# Redesigning a nanobody against a bacterial DUF1902 protein

The target was a bacterial DUF1902 domain-containing protein, and the binder was a 121-residue nanobody. All structures here were modeled, so every binding effect is a prediction rather than a measurement.

Target sequence: MEYIIKINWDNEAGVWIATSDDIRGLVLESGSIDALMERVRYAVPDLLQENNQIPHNQTTLHFCAEKSERMYA

Starting nanobody: QVQLQESGGGLVQPGGSLRLSCAASGRTSSRDDMSWFRQAPGKEREFVAVAFGSGGFTFYADSVQGRFTVSRDDAKNTVYLQMNSLKPEDTAVYYCAIVPYDSSIYEPKYWGQGTQVTVSS

Computed backbone of the complex, before any changes:
């Protein structure tokens, strides 16, 4: 079973934000992607229990990070 | 530039309860993670629980899961640890710690001086 974690840059807040369509209520932020991935890793077990979602023995977290920047010449 | 002060430790019988508090002062952010660690005599300091600064999530060490509850009051810059069903193995100095939300690596940066918890009959 694979859970998709989307990491997007929030220009207004100046942080990376992690969300997931597969894990209801997952919303975490950090100024560092590395720190954010660790926060997600710690939060997922507790959140799955709170959501009454059944954990899978072969669960994988798949992180996808995107950032768009405008370039001016 | 951040000071942490734990309180609420003491002597308690097995099966009893205690509630620890840790007040943070200085340059803090509600986005920071606030955590508890403990150190028993002759042992290395170990993770106990964390209250993440966003999302309202918590996480616990296996040894305390179901018995301890971490919570925070951001208006008071305070993290709490409710410890129930205490065992002699929980005897330790308990420290609170802060992981800044913008750290380059995920590890505690600021530590309190600790509060002693002793579980003995």
């Amino acid at each position: 079973m694979e859970y998709i974690i989307k990491i997007n840059w929030d220009n207004e807040a100046g942080v990376w934000i992690a969300t997931s369509d597969d894990i209801r209520g997952l919303v975490l932020e950090s100024g560092s992607i590395d720190a954010l991935m660790e926060r997600v890793r710690y939060a997922v077990p507790d959140l799955l229990q709170e959501n009454n979602q059944i954990p899978h023995n072969q669960t994988t977290l798949h992180f996808c990070a995107e950032k768009s920047e405008r370039m001016y010449a | 530039q951040v000071q942490l002060q734990e309180s609420g430790g003491g002597l308690v019988q097995p099966g009893g309860s205690l509630r620890l508090s840790c007040a943070a002062s200085g340059r803090t952010s509600s986005r920071d993670d606030m955590s508890w660690f403990r150190q028993a005599p002759g042992k290395e300091r170990e993770f106990v629980a964390v209250a993440f600064g966003s999302g309202g999530f918590t996480f616990y060490a296996d040894s305390v899961q179901g018995r301890f509850t971490v919570s925070r009051d951001d208006a008071k810059n305070t993290v709490y640890l409710q410890m129930n069903s205490l065992k002699p193995e929980d005897t330790a100095v308990y420290y609170c710690a802060i992981v800044p939300y913008d750290s380059s690596i995920y590890e505690p940066k600021y530590w309190g001086q600790g509060t002693q918890v002793t579980v003995s009959s």

Residues are numbered sequentially along each chain, not by an antibody scheme.

The starting design reached a target helix and a neighboring strand with all three binding loops. In CDR1, Arg31 and Asp33 formed salt bridges with target Glu29 and Arg39, respectively. In CDR2, Phe52, Phe57 and Phe59 covered a surface including target Leu28, Tyr42, Ala43 and Leu47, while Ser54 hydrogen-bonded to the strand. In CDR3, Tyr101 lay by target Val15, Ser30 and Gly31, and Tyr106 rested along the helix. This design was the first lead.

## Candidate 1: S54A

S54A in CDR2 ranked worse than the starting design, which remained the lead. The serine had hydrogen-bonded to the backbone of target Glu29, and with alanine the complex could not be placed reliably. Removing the hydroxyl probably cost the loop an attachment to the strand.

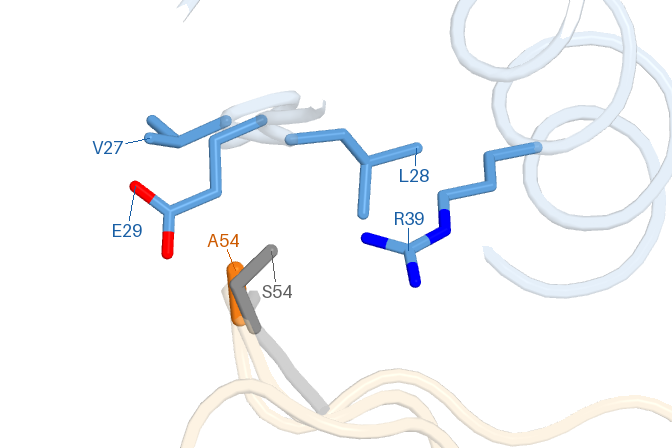
S54A near target Val27, Leu28, Glu29 and Arg39, with the old side chain gray, the new one orange and target residues blue. In every panel, a dashed line is a polar contact in that particular model; the text goes by what most predictions agree on, which may be fewer bonds.

## Candidate 2: F59H

With F59H in CDR2, the design ranked far better and became the current lead. Phenylalanine had touched target Tyr42 and Pro45; histidine kept only Tyr42. Binder Pro100 gained a backbone hydrogen bond to target Arg39, and binder Tyr101 settled against target Ser30 and Gly31. Losses included the hydrogen bond from binder Thr58 to target Asp46. The smaller, more polar ring may have let the nanobody reseat itself, though these exchanges did not clearly explain so large a gain.

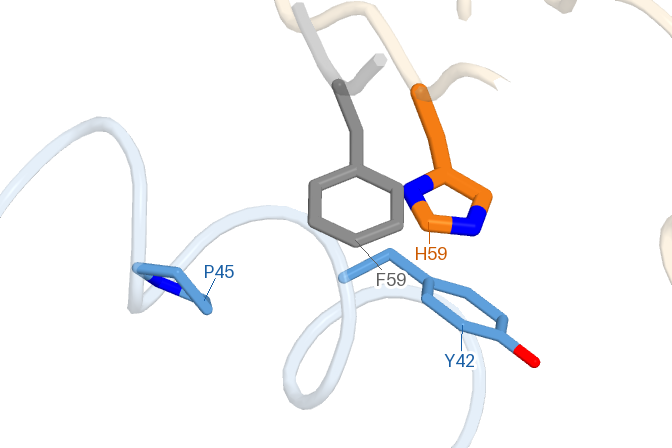
F59H beside target Tyr42 and Pro45.

## Candidate 3: S54A/I105H

Combining S54A in CDR2 with I105H in CDR3 gave a far worse ranking, and neither was kept. In the lead, Ile105 lay against target Arg39 and Tyr42, with its backbone hydrogen-bonded to target Glu38. The candidate had no dependable binding geometry. Alanine at 54 had already been unfavorable alone, so the histidine's share was uncertain.

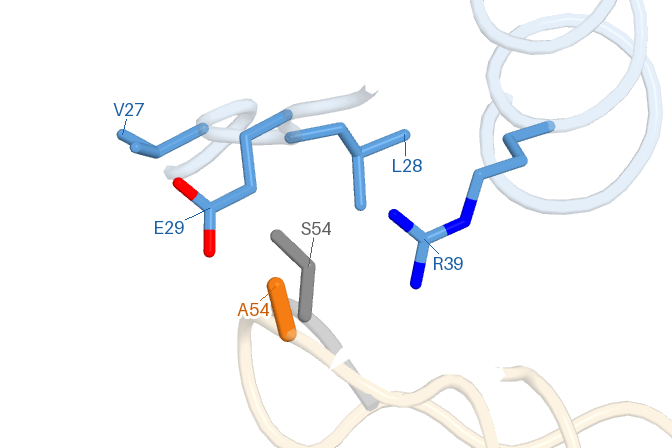
S54A with target Val27, Leu28, Glu29 and Arg39.

## Candidate 4: Y101L/S103Y

The CDR3 pair Y101L/S103Y was predicted to bind far worse and was dropped. Leucine kept the backbone hydrogen bond to target Ser30 but traded the tyrosine's packing around target Val15, Ser30 and Gly31 for contact with Glu29. Tyr103 preserved the serine's backbone bond to target Arg39, while binder Ser54 lost its bond to the strand. A flat ring may suit position 101, but neither substitution was isolated.

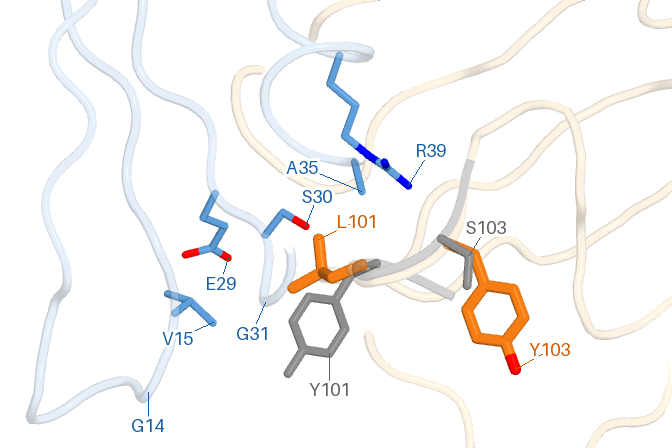
Y101L/S103Y among target Val15, Glu29, Ser30, Gly31 and Arg39.

## Candidate 5: S54R

S54R in CDR2 ranked worse, leaving the lead unchanged. Arginine formed a salt bridge with target Glu29 but gave up the serine's hydrogen bond to that residue's backbone and its contact with target Leu28. A long, flexible charged group was apparently a poor exchange for a short link to the strand.

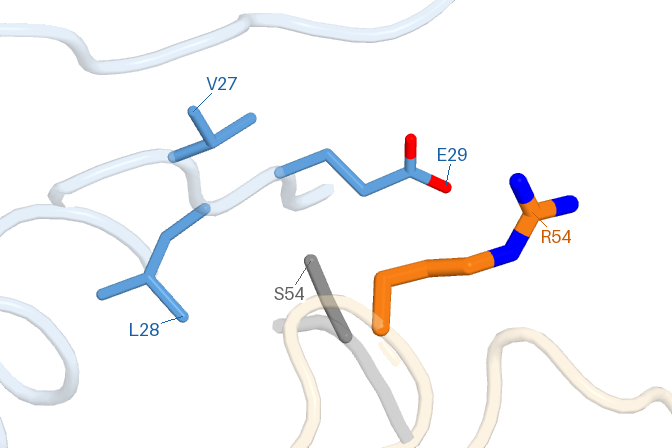
S54R beside target Val27, Leu28 and Glu29.

## Candidate 6: F57H

Introducing F57H in CDR2 made predicted binding far worse, and the current lead stood. Phenylalanine had nestled among target Leu28, Ala43 and Leu47, a nonpolar patch between strand and helix. Histidine is smaller and more polar, but the model was too uncertain to show how it sat there.

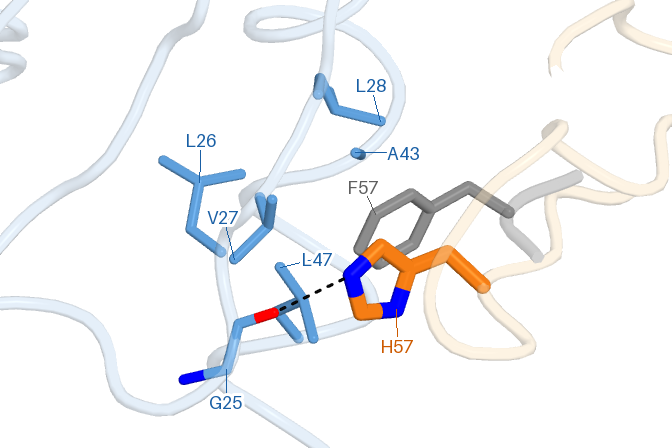
F57H near target Gly25, Leu26, Val27, Leu28, Ala43 and Leu47.

## Candidate 7: S103E/I105L

S103E/I105L in CDR3 ranked worse and was not carried forward. Both positions kept their backbone hydrogen bonds, to target Arg39 and Glu38 respectively, and leucine extended the isoleucine's packing to Glu38. The contacts did not explain the decline, which could have come from the added negative charge, the altered branching or both.

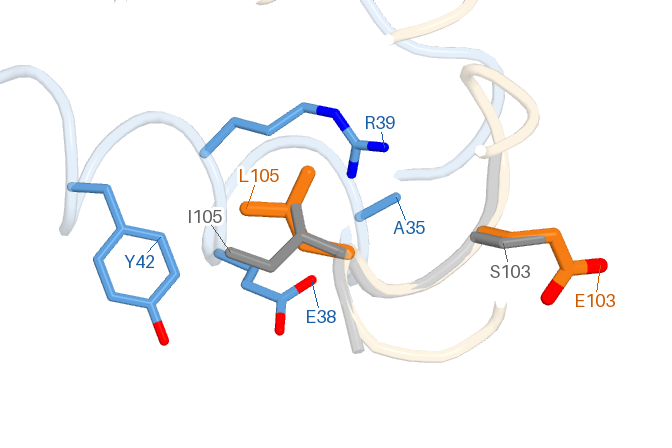
S103E/I105L alongside target Ala35, Glu38, Arg39 and Tyr42.

## Candidate 8: F52Y/I105V

F52Y in CDR2, together with I105V in CDR3, ranked far worse and was discarded. Both original side chains had leaned on target Arg39, and Ile105 also met target Tyr42. No convincing complex emerged after adding a hydroxyl to one and shortening the other. Either could have disturbed the fit against the helix.

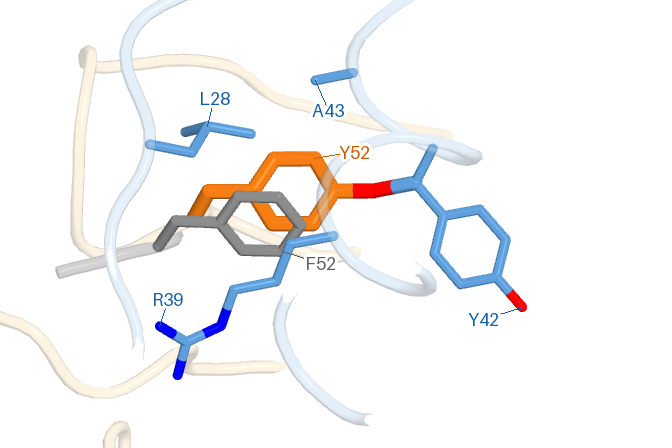
F52Y near target Leu28, Arg39, Tyr42 and Ala43.

## Candidate 9: F57A

The CDR2 substitution F57A was predicted to bind far worse, so the lead kept its phenylalanine. The binder's placement became unreliable. A methyl group probably could not cover target Leu28, Ala43 and Leu47 as the ring had.

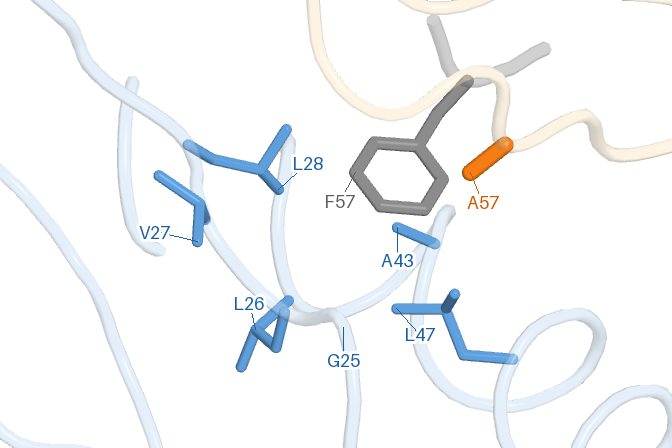
F57A with target Leu26, Leu28, Ala43 and Leu47.

## Candidate 10: T58W

A worse ranking followed T58W in CDR2, and it was set aside. Threonine only grazed target Asp46 in the current lead, and tryptophan merely brushed Asp46 and Tyr42. The extra bulk found no substantial packing, though the contacts gave no clear reason for a penalty.

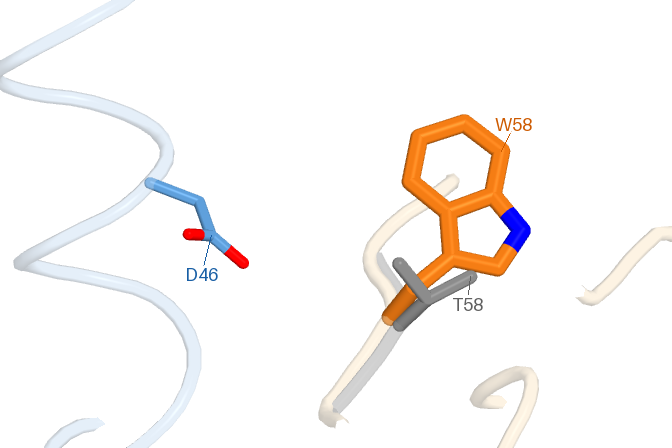
T58W beside target Asp46.

## Candidate 11: Y101H/Y106F

Y101H/Y106F in CDR3 ranked better, and both substitutions entered the current lead. Histidine kept the backbone bond and packing with target Ser30, and its side chain hydrogen-bonded to the backbone of target Gly31. It left target Val15, which binder Arg31 now touched. Phe106 stayed against target Tyr42 without the former hydrogen bond. A compact polar ring plausibly suited the exposed backbone near position 101, but the credit belonged to the pair.

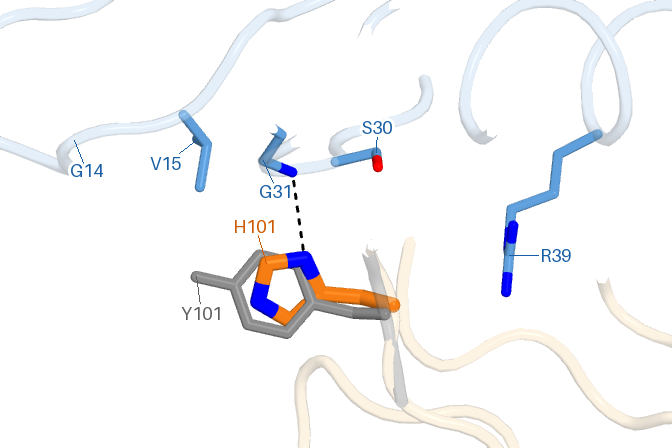
Y101H near target Val15, Ser30, Gly31 and Arg39.

## Candidate 12: V99Y

With V99Y in CDR3, predicted binding was far worse, and valine was retained. It had made only glancing contact with target Arg39, yet the tyrosine variant had no trustworthy docked position. The large ring may have crowded the loop or the space around that arginine.

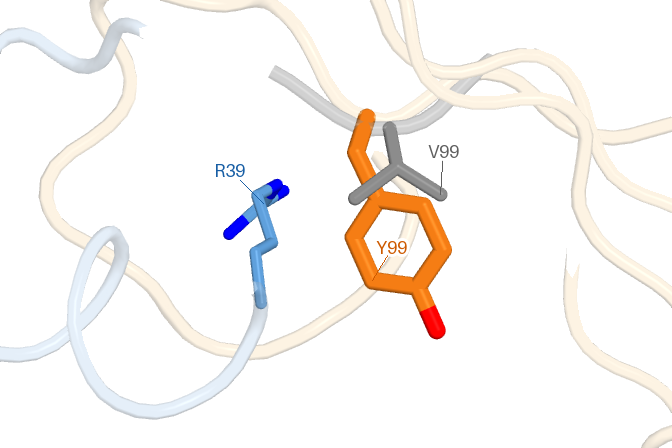
V99Y near target Arg39, with the variant laid onto the earlier design's pose.

## Candidate 13: F57H

F57H in CDR2, now made on the lead carrying Y101H/Y106F, ranked better and became the current lead. Histidine kept the phenylalanine's contacts with target Leu26, Leu28, Ala43 and Leu47 and added hydrogen bonds to the backbone of target Gly25 and Val27. Binder His59 also gained a bond to the backbone of target Tyr42.

The ring appeared to cover the nonpolar patch while satisfying its polar rim. The same substitution had ranked far worse in candidate 6, so its predicted value depended on the CDR3 background, perhaps through a shift in how the nanobody sat.

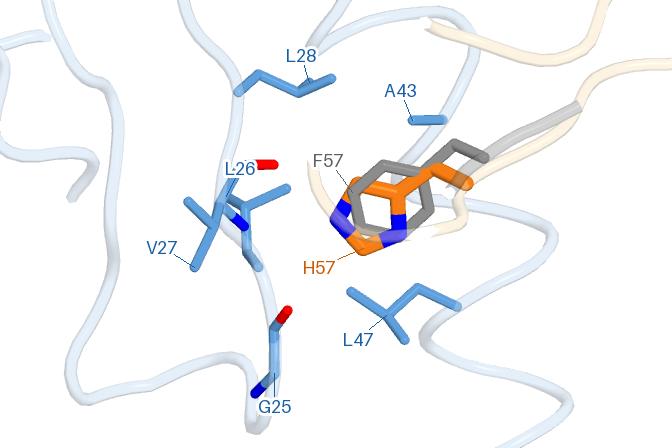
F57H among target Gly25, Leu26, Val27, Leu28, Ala43 and Leu47.

## Candidate 14: D33E

D33E in CDR1 ranked far worse and was not kept. Aspartate had formed a salt bridge with target Arg39, and glutamate left the binding arrangement unresolved despite carrying the same charge. Its extra methylene may have misplaced the carboxylate beside an arginine also engaged by CDR2 and CDR3.

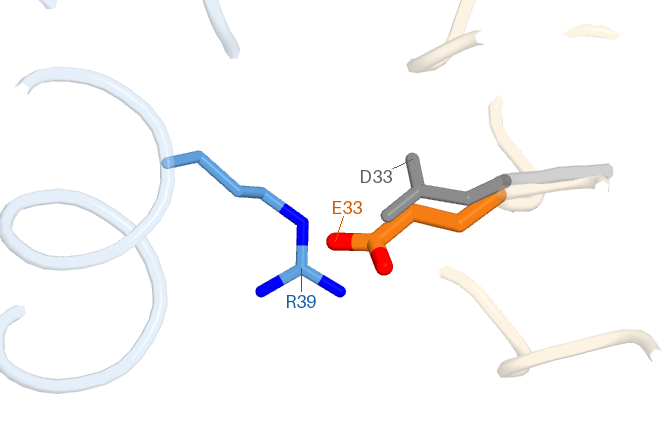
D33E by target Arg39, with the variant laid onto the earlier design's pose.

## Candidate 15: S104A

The design carrying S104A in CDR3 was predicted to bind far worse, and the lead held. Serine had hydrogen-bonded to target Glu38, whereas alanine only skimmed target Ser32, Asp34 and Ala35. Contacts shifted elsewhere too, with binder Arg31 losing its packing against target Val15 and Glu29. The hydroxyl probably helped position CDR3 on the helix.

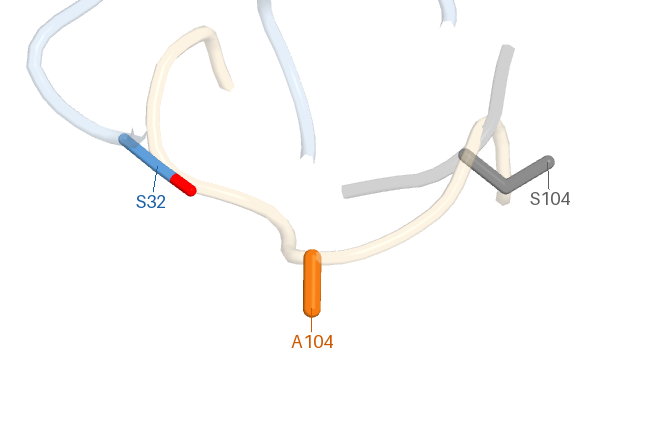
S104A near target Ser32, with the old binder laid onto the new pose.

## Candidate 16: S103I

S103I in CDR3 ranked about the same and did not replace the current lead. The hydrogen bond to target Arg39 survived because it came from the binder's backbone, which likely explained the tolerance. Binder Phe106 gained contact with target Glu38, while binder His101 lost its backbone bond to target Arg39.

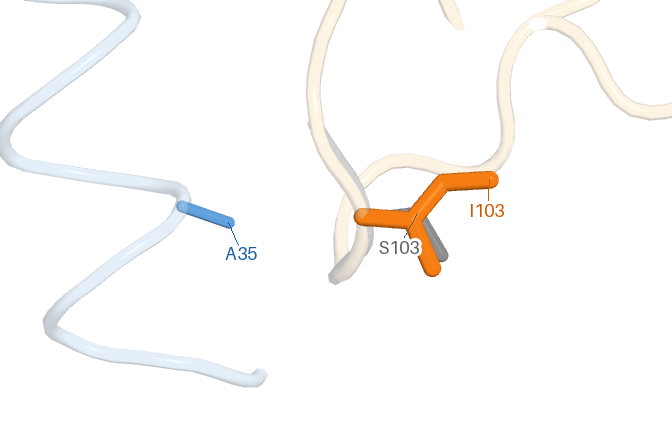
S103I beside target Ala35.

## Candidate 17: I105L

On its own, I105L in CDR3 ranked far worse and was dropped. Isoleucine had fitted against target Arg39 and Tyr42 while its backbone bonded to target Glu38; the leucine model was inconclusive. The two residues are isomers, so branching probably mattered more than size. Leucine had docked in candidate 7, in a different background, but that design had also ranked worse.

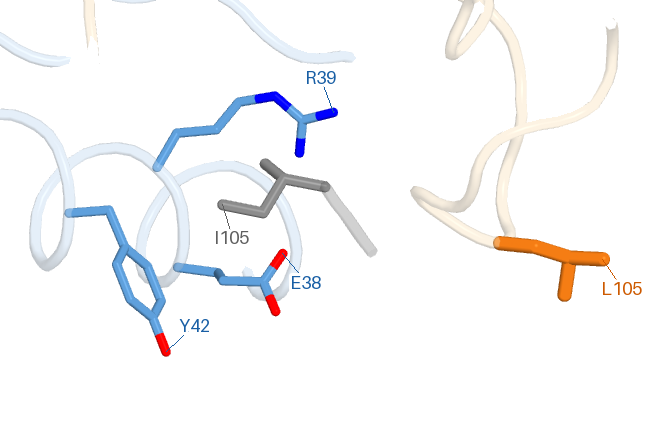
I105L near target Glu38, Arg39 and Tyr42, with the variant laid onto the earlier design's pose.

## Candidate 18: S54Y

Predicted binding was worse with S54Y in CDR2, so serine stayed. Tyrosine spread across target Val27, Leu28 and Glu29 but lacked the hydrogen bond to the Glu29 backbone. Together with the alanine and arginine results, this suggested that a short hydrogen-bonding side chain was worth more here than added surface or charge.

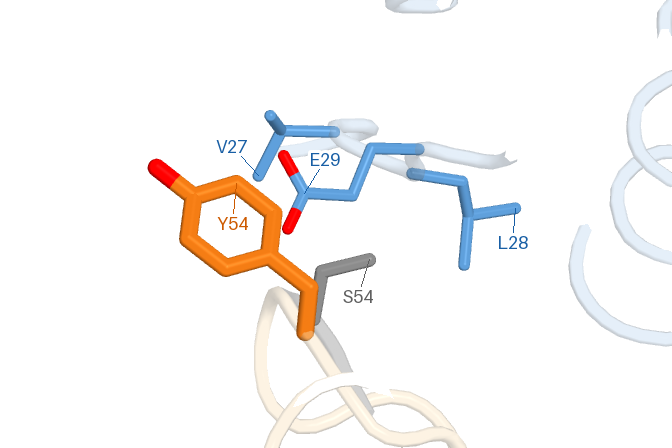
S54Y along target Val27, Leu28 and Glu29.

## Candidate 19: F106I

F106I in CDR3 ranked far worse, and the current lead was unchanged. Phenylalanine had rested against target Tyr42, and isoleucine yielded no well-defined complex. Since both tyrosine and phenylalanine had made this contact, an aromatic ring seemed to matter beyond hydrophobicity alone.

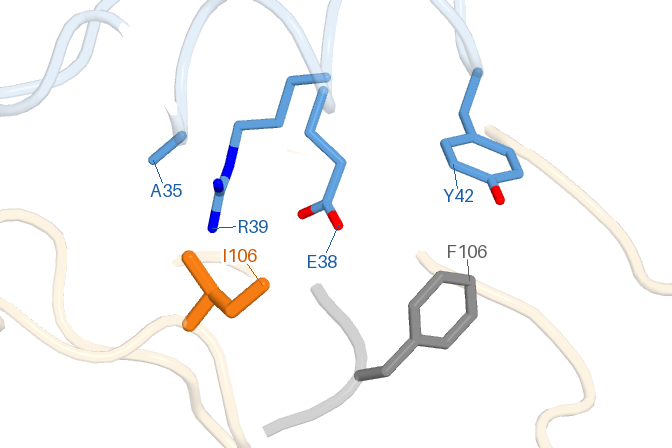
F106I near target Ala35, Glu38, Arg39 and Tyr42, with the variant laid onto the earlier design's pose.

## The final design

The best design was candidate 13, carrying F57H/F59H/Y101H/Y106F. It ranked far better than the starting nanobody, and its interface was predicted with confidence.

Final sequence: QVQLQESGGGLVQPGGSLRLSCAASGRTSSRDDMSWFRQAPGKEREFVAVAFGSGGHTHYADSVQGRFTVSRDDAKNTVYLQMNSLKPEDTAVYYCAIVPHDSSIFEPKYWGQGTQVTVSS

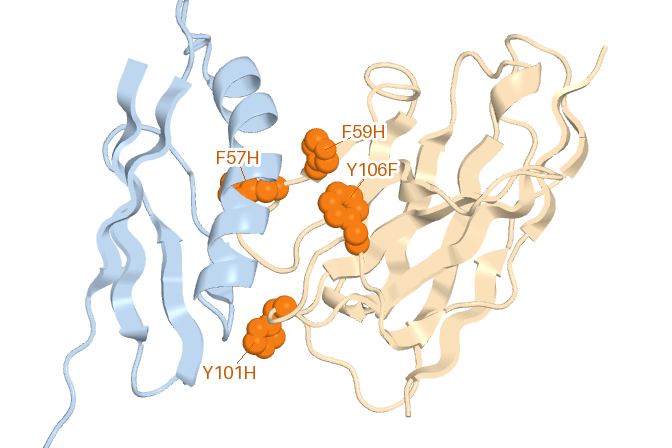
The whole final complex, with the target pale blue, the binder pale orange and side chains that differ from the start as orange spheres.

## What this target wants from a binder

Along the target helix, the predictions favored a close fit around Glu38, Arg39 and Tyr42. Target Arg39 took a salt bridge from binder Asp33, packing from Phe52 and Ile105, and backbone hydrogen bonds from CDR3. Target Glu38 was best served by the hydroxyl of binder Ser104. Target Tyr42 suited rings, with histidine at binder position 59 and an aromatic residue at 106.

Along the strand and adjoining loops, the predictions favored compact side chains that hydrogen-bond to exposed target backbone: binder Ser54 to Glu29, His57 to Gly25 and Val27, and His101 to Gly31. Position 57 also called for a ring over target Leu28, Ala43 and Leu47. Histidine helped there only after Y101H/Y106F, whose separate contributions remained unknown. Binder Arg31 paired with target Glu29 but was never varied, and position 103, bonded through its backbone, tolerated isoleucine.

The predictions argued against replacing the binder's serines at 54 and 104, removing the rings at 57 and 106, or adding bulk at the lightly touching positions 58 and 99. Even the conservative D33E and I105L ranked far worse, suggesting that this helix calls for the exact length and shape of a side chain as well as its chemistry.